# Mutating a minibinder against an AbiEi antitoxin domain protein

The target was an AbiEi antitoxin C-terminal domain-containing protein from the TACK group.

Target sequence: MHLHEIREALESSGRLVFDVKQISVLLGVPRSHAKVYAARLVSKNWAWRPRRGIIALTEDEFVLATQLVEPSYISMHSALYLHGILDQVPAFIECVTTRQSLNLREIGICYRRISPVIFFGYSRLDRQKSYVHVAAPEKAVLDMVYFGYQPPNDVELDLNMLRRMADRFSLLDSPRARRVARWVRKLAD

Starting binder: MDEFFSNKEATGNVTLEELLEVDKIAKYIVEEAAKILGGTEDEIEDSILQLEFEMVNEIRKEKKQ

Computed backbone of the complex, before any changes:
Amino acid sequence: MHLHEIREALESSGRLVFDVKQISVLLGVPRSHAKVYAARLVSKNWAWRPRRGIIALTEDEFVLATQLVEPSYISMHSALYLHGILDQVPAFIECVTTRQSLNLREIGICYRRISPVIFFGYSRLDRQKSYVHVAAPEKAVLDMVYFGYQPPNDVELDLNMLRRMADRFSLLDSPRARRVARWVRKLAD
Amino acid sequence: MDEFFSNKEATGNVTLEELLEVDKIAKYIVEEAAKILGGTEDEIEDSILQLEFEMVNEIRKEKKQ
Repeated sequence: MHLHEIREALESSGRLVFDVKQISVLLGVPRSHAKVYAARLVSKNWAWRPRRGIIALTEDEFVLATQLVEPSYISMHSALYLHGILDQVPAFIECVTTRQSLNLREIGICYRRISPVIFFGYSRLDRQKSYVHVAAPEKAVLDMVYFGYQPPNDVELDLNMLRRMADRFSLLDSPRARRVARWVRKLAD
Repeated sequence: MDEFFSNKEATGNVTLEELLEVDKIAKYIVEEAAKILGGTEDEIEDSILQLEFEMVNEIRKEKKQ
């Protein structure tokens, strides 16, 4: 395949971040061939390597964040920034995942692990002809509370949505989940 | 709307009922081990989450077979 054909095939998937297995499946080639195609894209500066065994066709950090580690979504301050609720650009992109917690300081992305029981409350947002996964404002705030962060004081939130989400956190028997439930009850008072 | 509360991307075909049972089992195992080995609340919770991840992955593999 010509290099332009390889790039177009990858981009047509709607993803911009790929490991060797994903390239192999998308192009219908053995992993050995997928490694060569990845190397060619990188050598021509059509891609770069954010981590070993992964190539990215984008420099957009938000697109990178929820495609580099999967499943994941952008949450907390970073999600509120993407929703236009906070104006300050985050110093690093804050993500939540069910995989191992991971701090990628060199590229400014941090992943914190949660139980799959509470891995919810995000949606797909179109960005840079691709996508990101971003927590709703309510879930971003609850994730802050779950991790012991102080949520912003002046964020307008849907109380009914907060209660529905807090019900899901209450299914966990954990100190962090109980903190979320207490916080939501305090707002209703 | 109810799709917003879906966690299929994290769990695939593992049901919420199965997840809650996994959480209960993982919590029991890790907390019993902590009585012997010690650990902070955060270390114990992180261990529970790790065991849940491993168990969920095993259930997903079994359901694909």

However plausible they look, all the structures and binding effects described here were computed, and none was measured.

## Design 1: L49P and Q50E

L49P and Q50E, in the binder's second helix, ranked worse than the start, which remained the baseline. L49 had rested against target R113, I114 and S115, and Q50 had hydrogen-bonded to R113. The mutant could not be placed reliably, perhaps because proline, lacking an amide hydrogen, disturbed the helix.

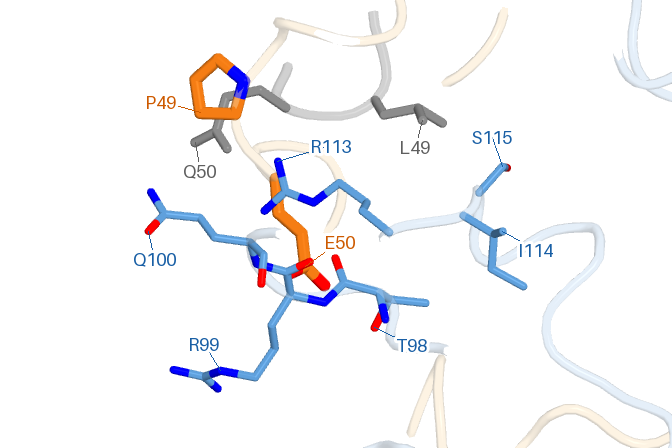
L49P and Q50E overlaid on the earlier pose, with old side chains gray, new ones orange and target residues, including R113, I114 and S115, blue. Each close-up shows one of several predicted models, with close polar atoms joined by dashes; the text follows the consensus of the predictions, so the two can differ.

## Design 2: F4R, L16M and E52V

Combining F4R, L16M and E52V underperformed badly in silico and left the binding mode uncertain. In the binder's N-terminal loop, F4 had made a backbone hydrogen bond with target G121 and nestled against Y122, A136 and M165, a largely nonpolar patch probably ill suited to arginine. L16's contact with target R168 and E52's hydrogen bond to target S115 were also at stake.

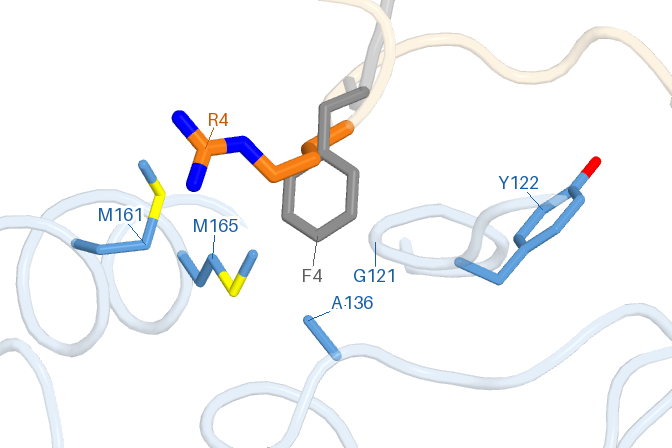
F4R among target G121, Y122, A136, M161 and M165.

## Design 3: N7D and D23R

With N7D and D23R, the modelled interface improved greatly, and this became the baseline. Loop residue 7 traded a hydrogen bond to the backbone of target P116 for contact with Y122. In the first helix, D23 had only grazed target L172 and D173, whereas R23 lay against L172 and hydrogen-bonded to its backbone. Replacing an acid near D173 with a long, positive donor made chemical sense, although neither mutation was tested alone.

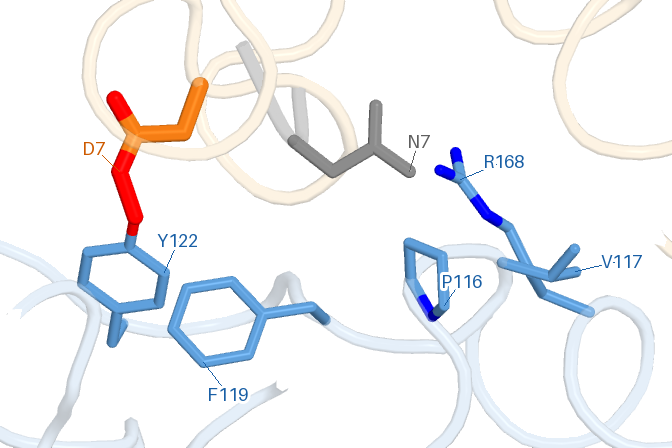
N7D near target P116, V117, F119 and Y122.

## Design 4: F5Y, E41V and L49V

The design carrying F5Y, E41V and L49V was predicted to bind far worse. In the baseline, F5 merely brushed target F120, E41 leaned on target P175, and L49 covered target R113 to S115. No dependable pose emerged, but β-branched valines are poor helix formers and may have weakened the second helix.

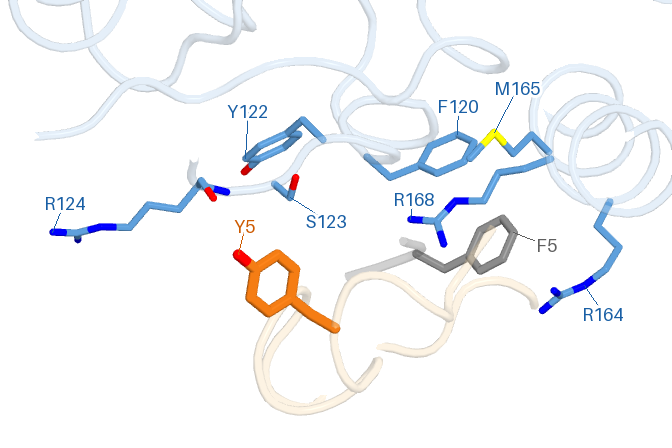
F5Y overlaid on the earlier pose, near target F120, R164, M165 and R168.

## Design 5: F5I, L49V and E52G

F5I, L49V and E52G ranked far worse, with no convincing placement on the target. Glycine removed the E52 side chain, which had hydrogen-bonded to target S115 and touched P116. Together with V49 it might also have loosened the helix, and the share due to F5I could not be separated.

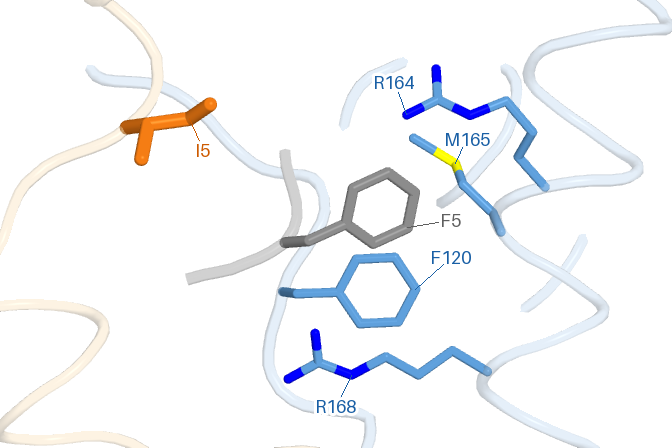
F5I overlaid on the earlier pose, beside target F120, R164, M165 and R168.

## Design 6: E41D, L49A and E62L

E41D, L49A and E62L, all in the second helix, outperformed the baseline in silico and were carried forward. D41 kept the contact with target P175, A49 reached target R113 but no longer I114 or S115, and residue 62 had no lasting partner before or after. Binder R23 gained contact with target V117, while Q50 lay against target R113 instead of hydrogen-bonding to it. A smaller residue 49 may have let the helices settle differently, but the contacts did not clearly explain the gain.

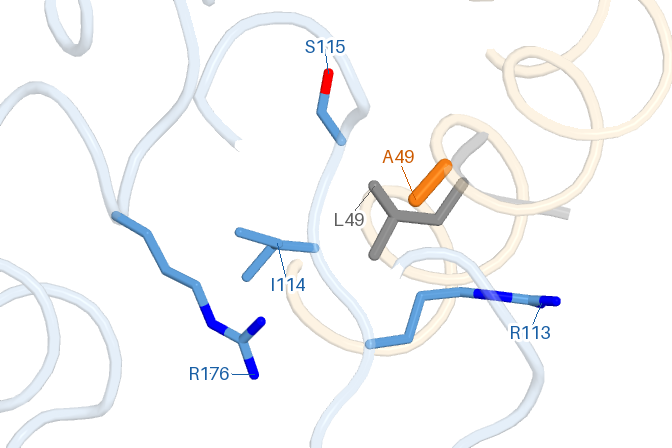
L49A facing target R113, I114, S115 and R176.

## Design 7: L19M, A49L and F53M

The modelled interface deteriorated with L19M, A49L and F53M. L49 recovered target I114 and S115, but binder residues 19 and 23 both lost target V117. M53 kept target T98 and exchanged R99 for R113 and P116. Wider contact along the second helix apparently did not compensate for the losses at V117 and R99.

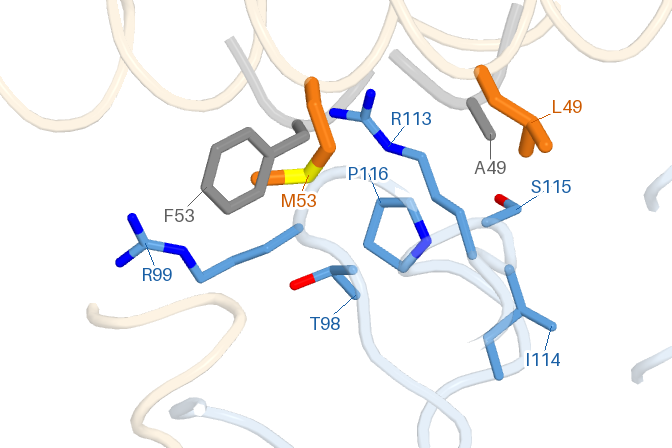
F53M and A49L with target T98, R99 and R113 to P116.

## Design 8: R23V, A49L and Q50E

Together, R23V, A49L and Q50E ranked far worse and gave no trustworthy complex. Valine could not reproduce R23's side-chain hydrogen bond to the backbone of target L172, a plausible cost. Both A49 and Q50 had adjoined target R113, and offering that arginine an acidic neighbour did not rescue the combination.

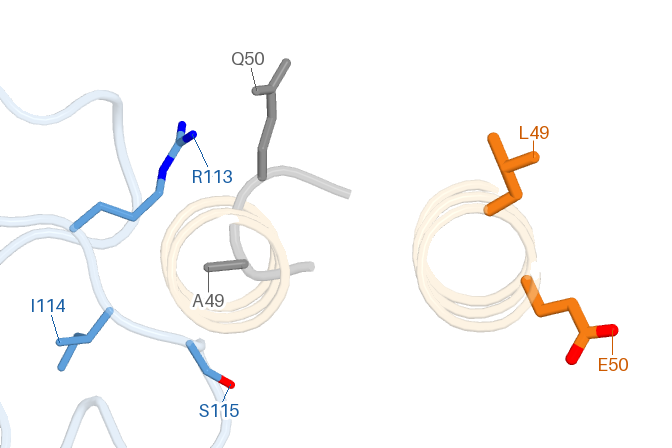
A49L and Q50E overlaid on the earlier pose, beside target R113, I114 and S115.

## Design 9: R23L and D42A

Predicted binding was far worse after R23L and D42A, and the binder's position was unresolved. The mutations removed the groups that had linked R23 to the backbone of target L172 and D42 to target R176. Each helix thus lost a polar anchor, and either loss could have mattered.

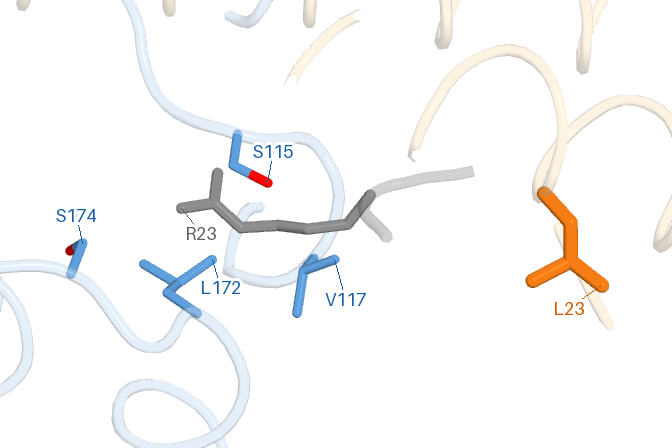
R23L overlaid on the earlier pose, near target S115, V117, L172 and S174.

## Design 10: E9R, L16V and Q50R

E9R, L16V and Q50R underperformed by a wide margin in silico. In the loop, E9 had scarcely reached target P71 and H133, whereas R9 formed a salt bridge with target E70. V16 still met target R168, but R50 brought a positive charge close to target R113. That repulsion, with binder R23 losing target V117 and binder K27 its hydrogen bond to target D173, may have outweighed the new pairing.

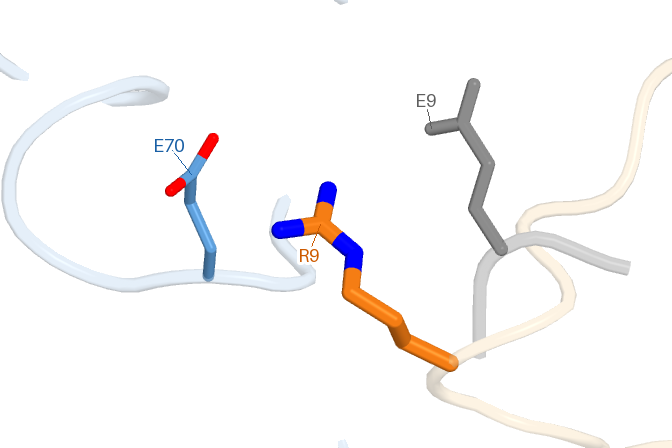
E9R and target E70, with the old binder overlaid on the new pose.

## Design 11: S6D, A10G and L19I

The S6D, A10G and L19I design ranked far worse. A10 had sat against target P71 and F119; without its methyl group, G10 instead made a backbone hydrogen bond to target T98. D6 found no stable partner, and I19 retained target P116 and V117. Binder F4 lost its backbone bond to target G121, suggesting that a more flexible loop had shifted.

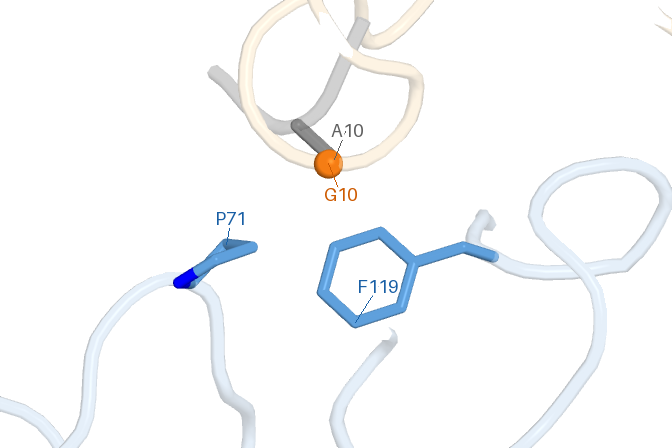
A10G next to target P71 and F119.

## Design 12: L20Y, R23Y and D42E

With L20Y, R23Y and D42E, the binder was predicted to bind far worse and could not be positioned with confidence. L20 had fitted against target V117 and L171, and R23 against V117 and L172, so bulky tyrosines may have crowded this surface. E42 preserved the charge that had paired with target R176, but changed its reach.

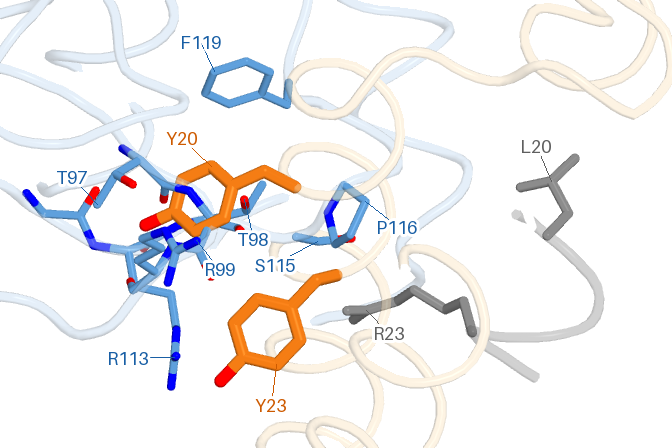
R23Y and L20Y overlaid on the earlier pose, with target T97 to R99, R112 to P116, and F119.

## Design 13: F5K and S6M

The loop mutations F5K and S6M ranked worse. F5 had lain against target F120 and M165, nonpolar partners that lysine did not engage, while residue 6 swapped a glancing contact with target Y122 for one with R168. Binder F4 lost its backbone bond to target G121, and a new salt bridge from binder E3 to target R164 was apparently insufficient compensation.

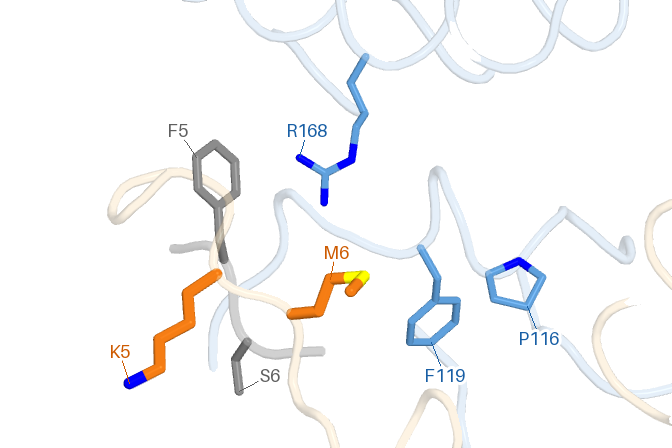
F5K and S6M with target P116, F119 and R168, the old binder overlaid on the new pose.

## Design 14: F5Y and S6D

Under F5Y and S6D, the modelled interface deteriorated. Neither new residue held a steady contact, so position 5 gave up target F120 and M165, and F4's backbone bond to target G121 disappeared. Keeping an aromatic ring was not enough here; the added hydroxyl or the neighbouring acid may have displaced the loop.

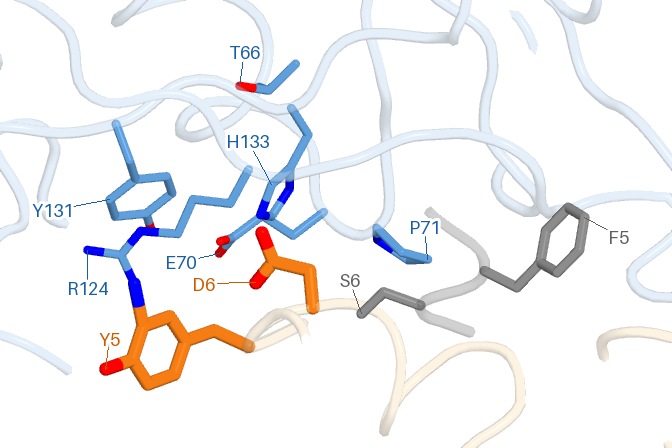
F5Y and S6D with target E70, P71, R124, Y131 and H133, the old binder overlaid on the new pose.

## Design 15: D7M, L19M and E45T

D7M, L19M and E45T heavily underperformed the baseline in silico. Residue 7 moved from the fringe of target F119 and Y122 onto V117, which binder residues 19 and 23 both lost, as in the earlier design containing L19M. In the second helix, threonine was probably too short to keep E45's hydrogen bond to target Y146.

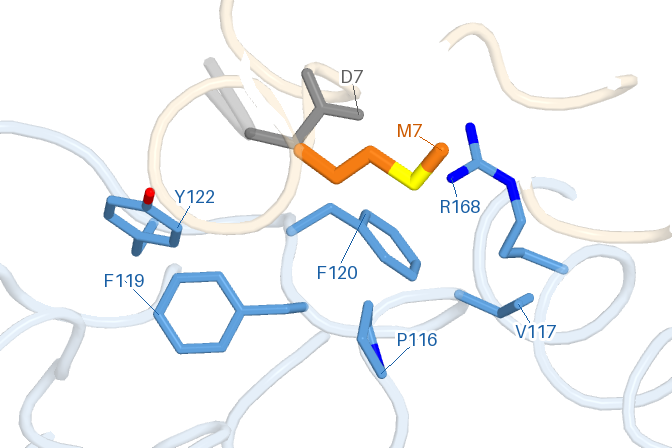
D7M near target P116, V117, F119 and Y122.

## Design 16: E9Q and L62E

E9Q and the reversion L62E were predicted to bind better, and both were kept. Where E9 had only skimmed the target, Q9 settled against target P71, Y122 and H133, hydrogen-bonding to Y122 and the backbone of S72. A neutral amide can both donate and accept hydrogen bonds, and probably suited a site near target E70 better than an acid did. Residue 62 still made no persistent contact, so E9Q was the likelier contributor, though it was not isolated.

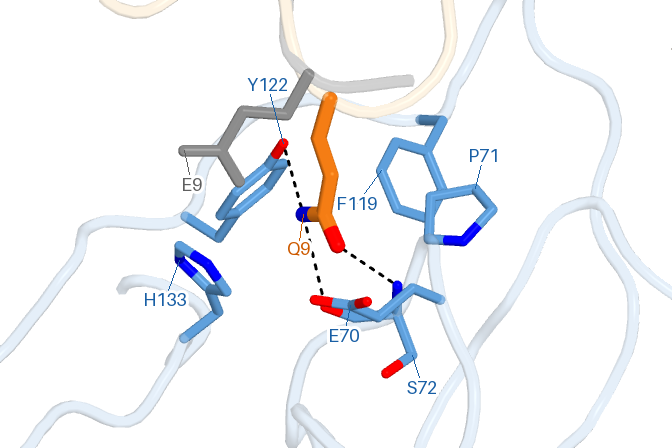
E9Q among target E70, P71, S72, Y122 and H133.

## The final design and what the target favored

Design 16 was the best overall and ranked far better than the start, carrying N7D, E9Q, D23R, E41D and L49A.

Final binder: MDEFFSDKQATGNVTLEELLEVRKIAKYIVEEAAKILGGTDDEIEDSIAQLEFEMVNEIRKEKKQ

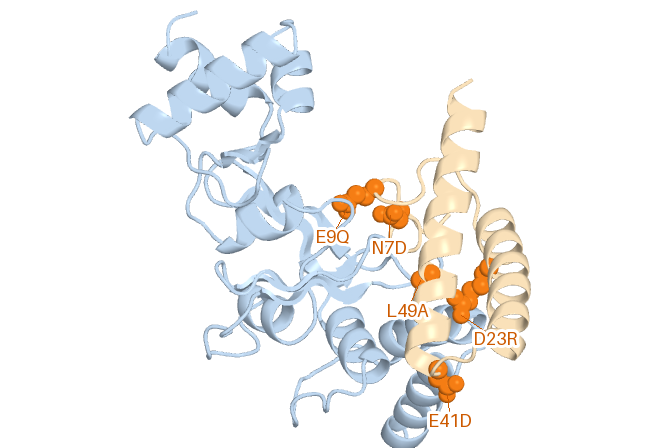
The final complex, with the target pale blue, the binder pale orange and the mutated side chains as orange spheres.

In the binder's loop, the predictions favored phenylalanines at 4 and 5 against the nonpolar surface around target F120, M161 and M165. They also favored hydrogen-bonding side chains at 7 and 9 for target Y122, with a neutral amide at 9, and alanine at 10 against target P71 and F119.

In the first helix, the preferred arrangement put leucines at 19 and 20 on target V117, with the long donors R23 and K27 reaching the backbone of target L172 and D173. In the second, D42 and D46 paired with target R176 and R113, small A49 and neutral Q50 flanked R113, E52 hydrogen-bonded to target S115, and F53 covered target T98 and R99.

The predictions disfavored designs with charged or more polar replacements for the loop phenylalanines, hydrophobic residues at 23, a charge at 50, or proline, glycine or valine substitutions along the second helix's binding face. Because mutations always came in groups, these preferences remained inferences, and an added salt bridge alone never guaranteed a better rank.